Editing a minibinder against a DjlA domain protein

The target was the co-chaperone DjlA N-terminal domain-containing protein from Pseudomonadota.

Target sequence: MDRLPAPQAEQHSHAILRAVIGAAKADGHVDDRERELIDGEIAKLTNDVAMQQWFDRELNKPLDPSEIASAASTPEMAAEMYLASVLIVDEESFMERSYLQELASQLKLDPALKAELEKEVRQAV

Starting binder sequence: DDLSEFVRRFYRDFLYYVLEYKREMRKLAAELADDDDDDPDDVDELSRELFLDLIIFVIKRLFSMPKILEEMEEREQ

This is the structural model for those sequences.
Amino acid sequence: MDRLPAPQAEQHSHAILRAVIGAAKADGHVDDRERELIDGEIAKLTNDVAMQQWFDRELNKPLDPSEIASAASTPEMAAEMYLASVLIVDEESFMERSYLQELASQLKLDPALKAELEKEVRQAV
Amino acid sequence: DDLSEFVRRFYRDFLYYVLEYKREMRKLAAELADDDDDDPDDVDELSRELFLDLIIFVIKRLFSMPKILEEMEEREQ
């Protein structure tokens, strides 16, 4: 039974997870109480202590779109990270829209690609 | 278009779950906004709980991502 190379698949999922966690923090509803609840649920998902510690660190970091964007090693990862972020952010507030604009800038998304990703989200909804 | 196909393949199940949950969140928020008797603390707490559930759901789905990518490759024929 063959799988994708674990380092590539792991890098891919970690990059998307960073984008998801960042989007959740941009919402403003992830304080100390929510962080502990998420940590508890992650502890139920896995016995891998290194992974649990990774999640805890990501949740506790200050929100920094440029740091999040640094996880994108390819244009494809950047597109996936942005798409996941757009799906999670409600876009009802100026703060959330500003977060998405800054993230797209730091990911160095081509404007045409950004527009295509946003179009994909609108068509799916 | 390789990007469009990749997005559909990669996000097929992820997109479906996130959009469904997001649709339920919008429905709930609209119901709460229409109710004049809502306690502000109760509305805020319910909204936070729903968002937390969404985030946990997405994390659980992405935790399976290496297997999902493998399944996407196997389904390509």

All structures and outcomes here were predicted by computation, and none was checked by experiment.

1. Judged against the starting design, Glu45→Leu + Phe51→Met + Ile56→Thr diminished predicted binding. The mutant could not be placed reliably on the target. Originally, Glu45 had formed a salt bridge with target Arg33, Phe51 had lain against target Ala24, Asp27, His29 and Ile88, and Ile56 had touched target Glu41. Disturbing all these helix 2 contacts together was perhaps too much, and the starting design stayed.

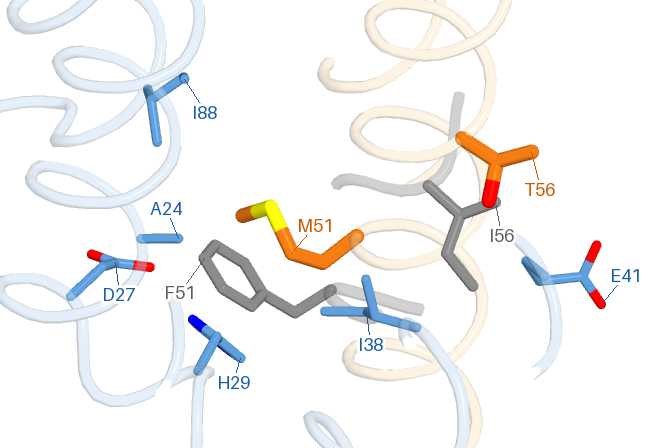
Phe51→Met + Ile56→Thr near target Ala24, Glu41 and Ile88, with old side chains gray, new ones orange and target residues blue. The close-ups each come from a single predicted structure, whose polar contacts are dashed; the text counts only contacts that most of the models share.

2. By the model's reckoning, Ser4→Thr + Phe10→Gln + Lys60→Pro made a far stronger binder. In helix 1, Thr4 hydrogen-bonded to target Gln8, where serine had made no lasting contact. Position 10 remained off the interface, and Pro60 touched target Leu45 as lysine had. The whole binder shifted: its Leu3 gained target Arg3, Leu4 and Pro5, while its Tyr11 lost contacts with target Glu80 and Leu83. No single edit could be credited, and all were carried forward.

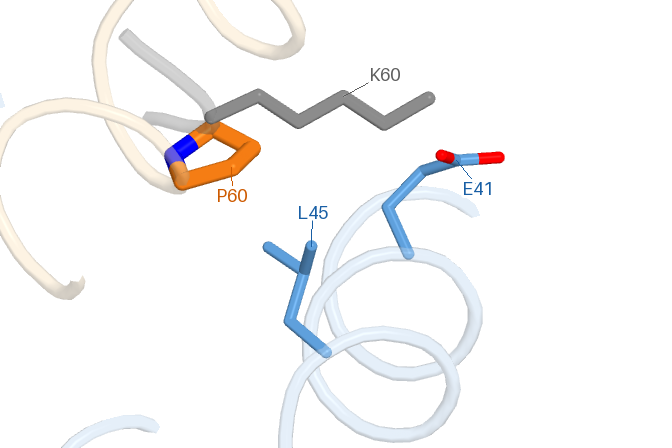
Lys60→Pro beside target Glu41 and Leu45.

3. The Tyr16→Trp + Leu19→Met + Phe63→Glu mutant was predicted to associate far less readily than the best design so far. No dependable complex emerged. Tyr16 had hydrogen-bonded to target Glu120, Leu19 had met target Leu87 and Val121, and Phe63 had rested on target Thr46, Met51 and Phe55. A carboxylate probably suited that last, largely greasy patch poorly. The edits were dropped.

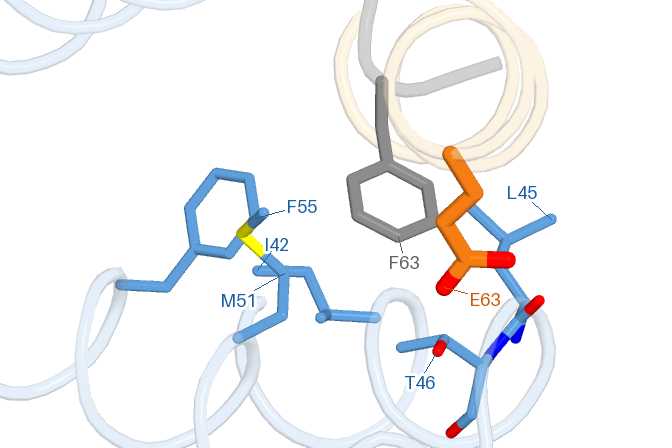
Phe63→Glu, laid onto the earlier pose, near target Thr46, Met51 and Phe55.

4. Under Arg23→Trp + Ile59→Arg, the modelled interaction was strongly disfavoured. The mutant found no convincing placement and was discarded. Arg23 had hydrogen-bonded to the backbone of target Glu120, while Ile59 had sat among target Leu17, Val20, Ile42 and Phe55. Burying a charge among those hydrophobic residues was a plausible cost.

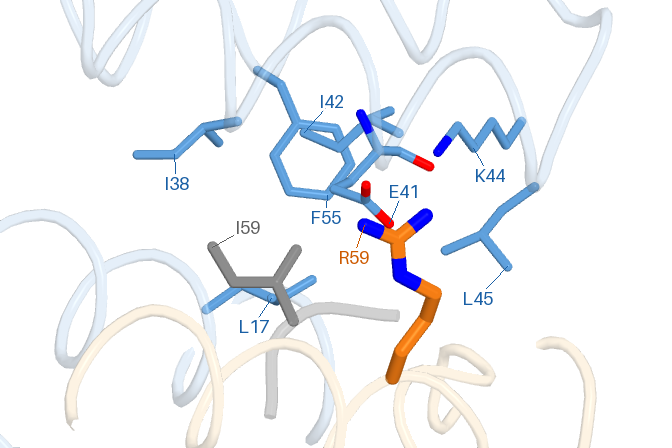
Ile59→Arg, laid onto the earlier pose, near target Leu17, Ile42 and Phe55.

5. Given Arg8→His + Phe51→Asn, the binder was expected to bind better. His8 kept arginine's contact with target Glu76 and added a hydrogen bond to target Glu80. Asn51 exchanged the ring's packing against target Ala24, Asp27 and Ile88 for a contact with target His29 and a hydrogen bond to the Ile88 backbone. The new polar bonds may have outweighed the packing lost here and elsewhere, and both edits were kept.

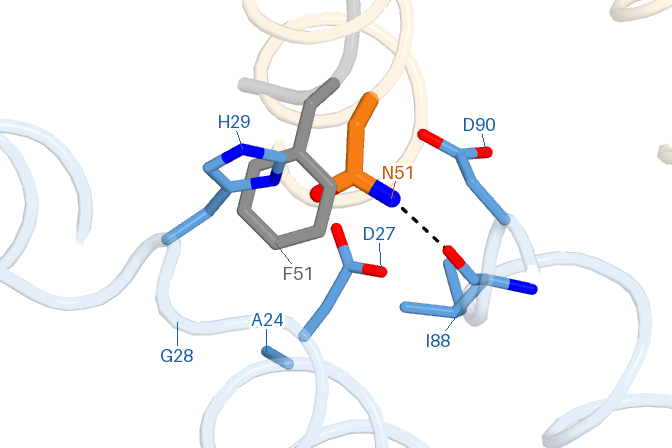
Phe51→Asn near target Asp27, His29 and Ile88.

6. In a word, the prediction for Asn51→Lys + Ile56→Leu + Leu62→Thr + Glu70→Ile was better. Lys51 traded asparagine's hydrogen bond for salt bridges with target Asp27 and Glu96. Leu56 reached beyond target Glu41 to Leu37 and Ile38. Thr62 preserved leucine's contacts and added packing against target Ser13, and Ile70 settled on target Ala6, which glutamate had only grazed. Charge pairing and fuller hydrophobic contact both plausibly helped, and this became the best design so far.

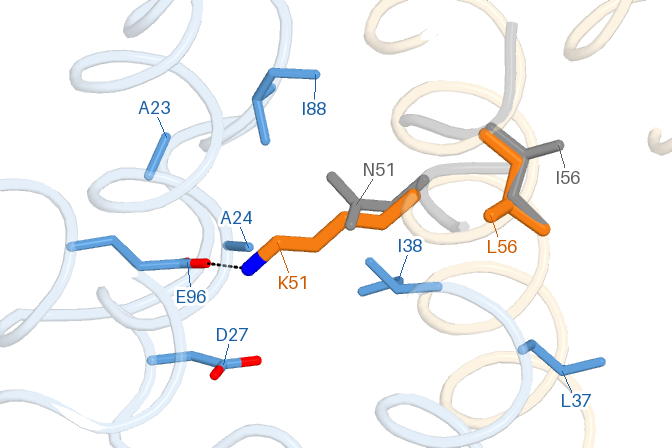
Asn51→Lys + Ile56→Leu near target Asp27, Leu37, Ile38 and Glu96.

7. Against that design, Arg26→Ile + Ile55→Phe + Phe63→Ala + Leu69→Met reduced computed binding. Ile26 lost the salt bridge to target Asp90. Ala63 retained only target Leu45, where the ring had also covered Leu17, Thr46, Met51 and Phe55. The binder's new Phe55 left target Ile88 but reached Val20 and Ile21, and Met69 closed on target Pro5 and Ala9. These gains apparently fell short, and none of the edits was kept.

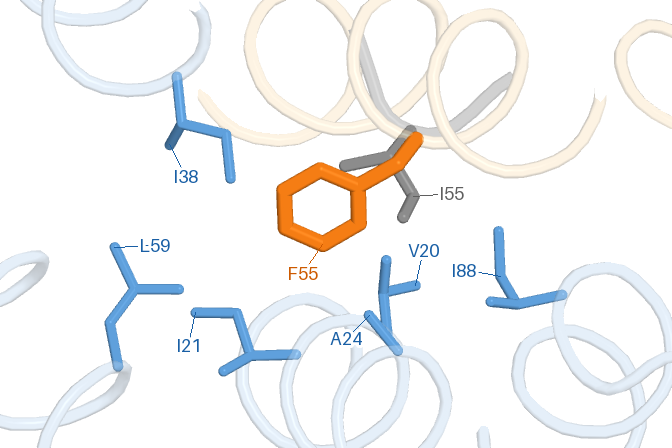
Ile55→Phe near target Val20, Ile21, Ala24 and Ile38.

8. The model rated Leu3→Tyr + Arg23→Gln + Arg26→Ala + Glu73→Asp a weaker binder. Replacing the arginines removed hydrogen bonds to the target backbone at Glu120 and Gln123, along with the bridge to target Asp90, presumably because the shorter, neutral side chains lacked reach and charge. Tyr3 hydrogen-bonded to the backbone of target Pro5 but gave up leucine's broader packing. Although Asp73 paired with target Arg3, the mutant was set aside.

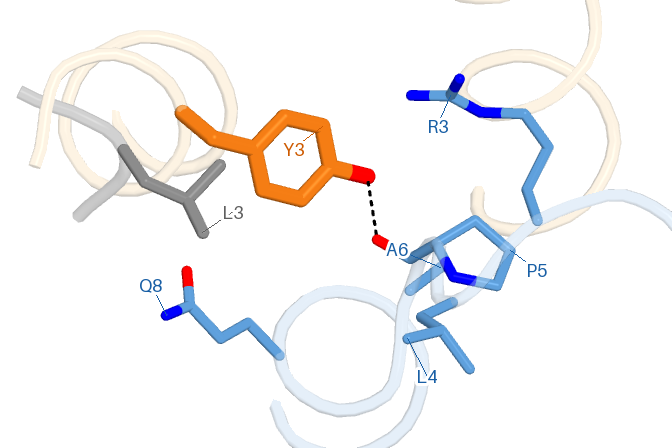
Leu3→Tyr near target Arg3, Leu4, Pro5 and Gln8.

9. The Val7→Arg + Pro66→Met mutant was predicted to associate about as readily as the best design so far. Arg7 lost valine's contact with target Pro5 but hydrogen-bonded to target Gln8 and His12. Met66 kept target Glu10 and Ser13 while losing Ala9, and the binder's Leu3 shed much of its packing. Gains and losses seemed to cancel, and neither edit was adopted.

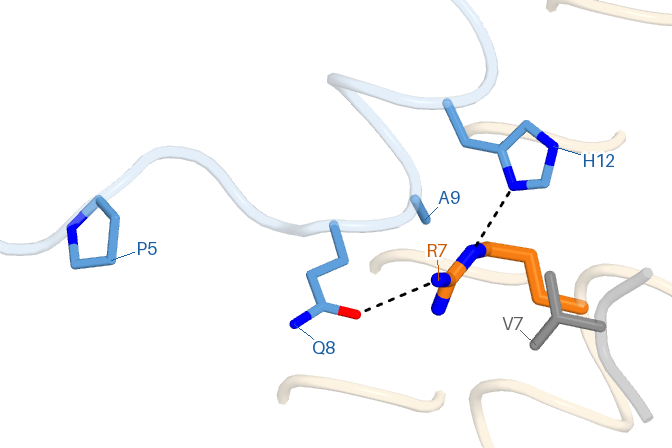
Val7→Arg near target Pro5, Gln8, Ala9 and His12.

10. With Tyr11→Arg + Lys22→Ser, the computed interaction was heavily disfavoured. Arg11 reproduced tyrosine's hydrogen bonds to target Ser13 and the Ala9 backbone, but not its packing against target Ala9 and Ile16. Ser22 lost both the salt bridge to target Asp90 and the hydrogen bond to the backbone of target Leu87. Either the missing ring or the missing amine could have been responsible, and both edits were dropped.

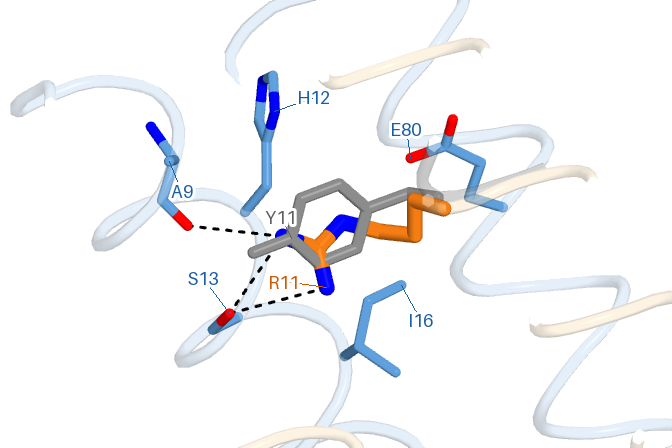
Tyr11→Arg near target Ala9, Ser13 and Ile16.

11. Given Leu54→Val + Val58→Ile, the binder was expected to bind much as before. Val54 touched target Ile88 just as leucine had, and Ile58 reached target Val20, which valine had only brushed. These positions seemed tolerant of modest changes in aliphatic size, and the best design so far stood.

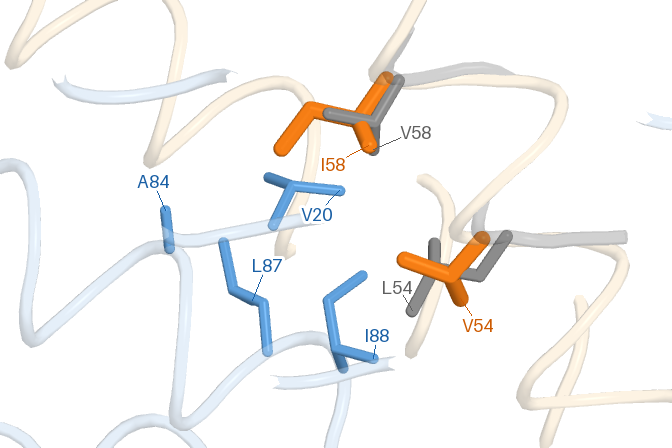
Leu54→Val + Val58→Ile near target Val20 and Ile88.

12. For Thr4→Glu + Pro60→Glu + Ser64→Val, the prediction came down to one word: worse. Glu4 lost threonine's hydrogen bond to target Gln8. Glu60 still touched target Leu45 but brought a negative charge close to target Glu41, where proline had simply packed, so repulsion may have contributed. Position 64 hardly met the target with either side chain. The edits were not retained.

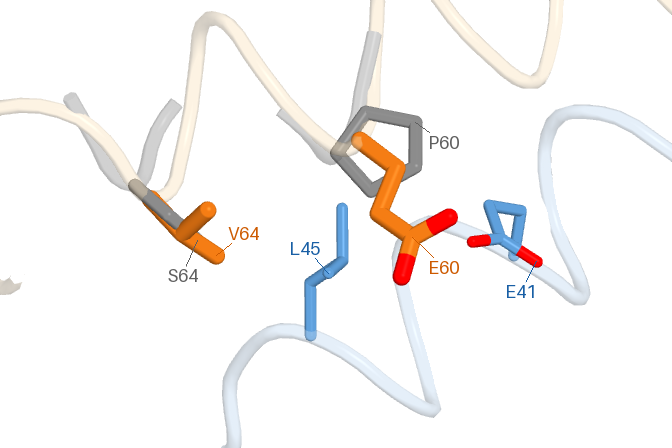
Pro60→Glu + Ser64→Val beside target Glu41 and Leu45.

13. Compared with the best design so far, Arg48→Phe + Leu56→Asn greatly diminished predicted binding. The mutant had no trustworthy bound arrangement and was discarded. Arg48 had bridged target Asp27 and Glu34 and hydrogen-bonded to the backbone of target His29, while Leu56 had covered target Leu37 and Ile38. A ring facing acids and an amide facing hydrocarbon both looked like mismatches.

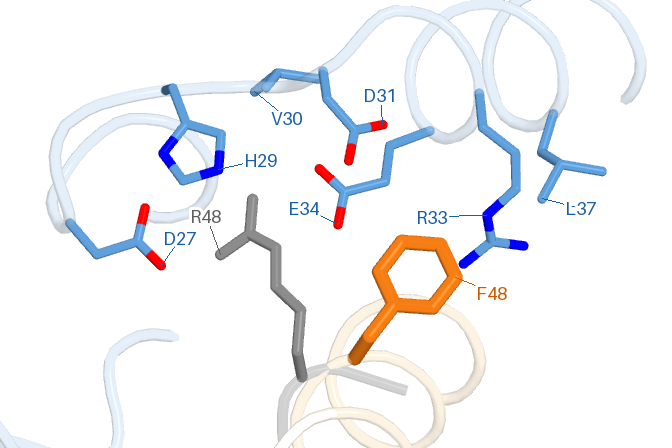
Arg48→Phe, laid onto the earlier pose, near target Asp27, His29 and Glu34.

14. As modelled, Val7→Arg + Tyr11→Phe made a far weaker binder. Phe11 still lay against target His12, Ser13 and Ile16 but lost the hydrogen bonds to target Ala9 and Ser13. Arg7 now only skimmed target Ala9, and the binder's His8 let go of target Glu80. Since Arg7 had been tolerated in mutant 9, the missing hydroxyl was the likelier cause, though it was never tested alone. Neither edit was kept.

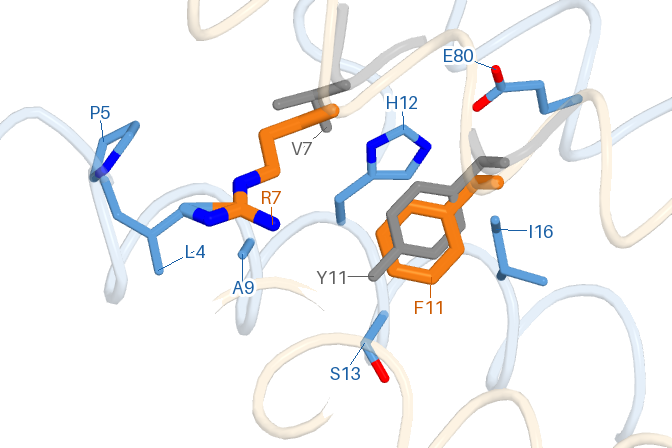
Val7→Arg + Tyr11→Phe near target Ala9, His12, Ser13 and Ile16.

15. The Lys22→Ser + Ile59→Tyr mutant was expected to associate much less readily. Its position on the target was uncertain, and it went no further. Lys22 had held target Asp90 and the Leu87 backbone, and Ile59 had fitted against target Leu17 and Phe55. Tyrosine may have been too large and polar there, but Ser22 had also featured in mutant 10, so the blame could not be divided.

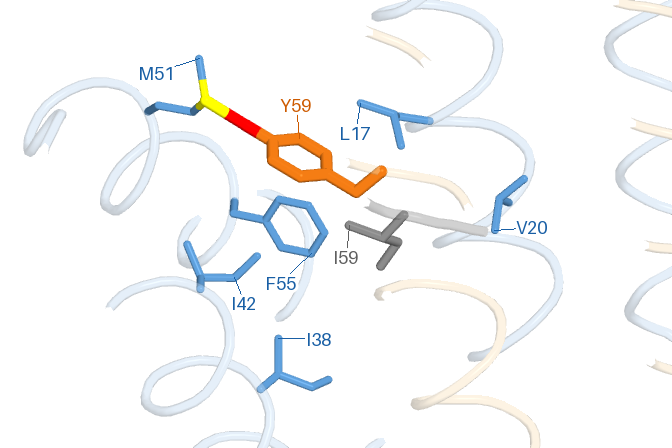
Ile59→Tyr near target Leu17, Val20 and Phe55.

16. Under Arg26→Asn + Glu49→Tyr + Lys51→Ser + Ile55→Lys, the predicted interaction was disfavoured. Asn26 and Tyr49 lost the salt bridges to target Asp90 and Arg33 respectively, and Ser51 replaced lysine's bridges with a hydrogen bond to target Asp27. Lys55 paired with target Asp27 and Glu34 but abandoned target Ile38 and Ile88. The new ion pairs apparently did not repay these losses, and the edits were dropped.

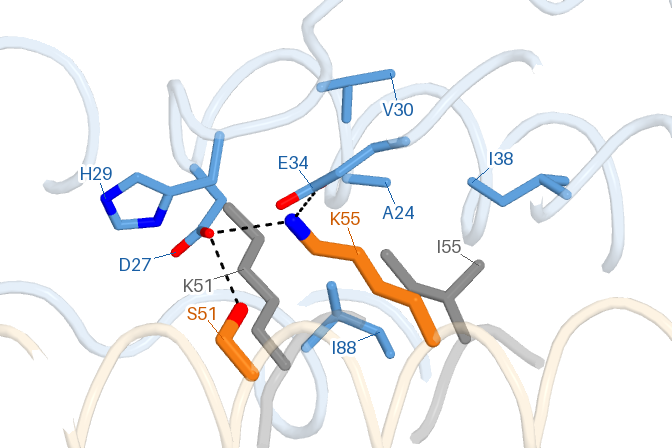
Lys51→Ser + Ile55→Lys near target Asp27, Glu34, Ile38 and Ile88.

The best design overall was mutant 6, predicted to bind far better than the start through a confidently modelled interface. It carried Ser4→Thr + Arg8→His + Phe10→Gln + Phe51→Lys + Ile56→Leu + Lys60→Pro + Leu62→Thr + Glu70→Ile.

Final binder sequence: DDLTEFVHRQYRDFLYYVLEYKREMRKLAAELADDDDDDPDDVDELSRELKLDLILFVIPRTFSMPKILIEMEEREQ

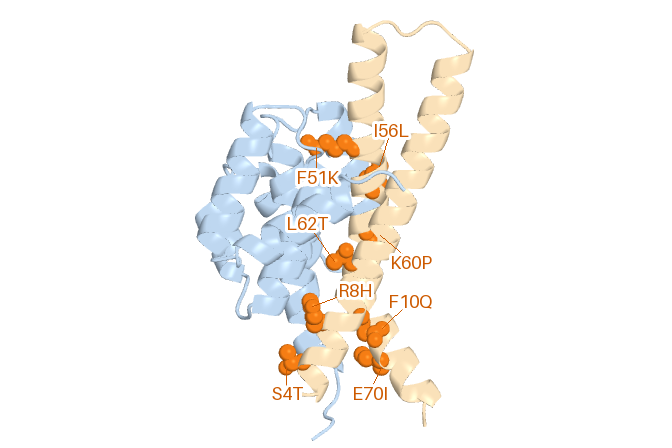
The final complex, with the target pale blue, the binder pale orange and side chains that differ from the start as orange spheres.

The predictions favoured a hydrophobic centre bordered by matched charges, although the edits always came in groups and individual preferences remained inferences. On binder helix 2, that meant aliphatic residues at 55, 56 and 59 and a ring at 63, covering the surface around target Leu17, Ile38 and Phe55. Long cations at binder positions 48 and 51 suited target Asp27, Glu34 and Glu96, with an acid at 49 facing target Arg33.

On binder helix 1, they favoured a small hydrogen-bonding residue at 4, histidine at 8, and tyrosine at 11 for both ring and hydroxyl. Leucines at 15 and 19 covered target Leu87, while basic residues at 22, 23 and 26 engaged target Asp90 and the target backbone. The binder changes to avoid were charged or polar groups at 55, 56, 59 and 63, a small residue at 63, an acid at 60 beside target Glu41, and removal of the bordering cations.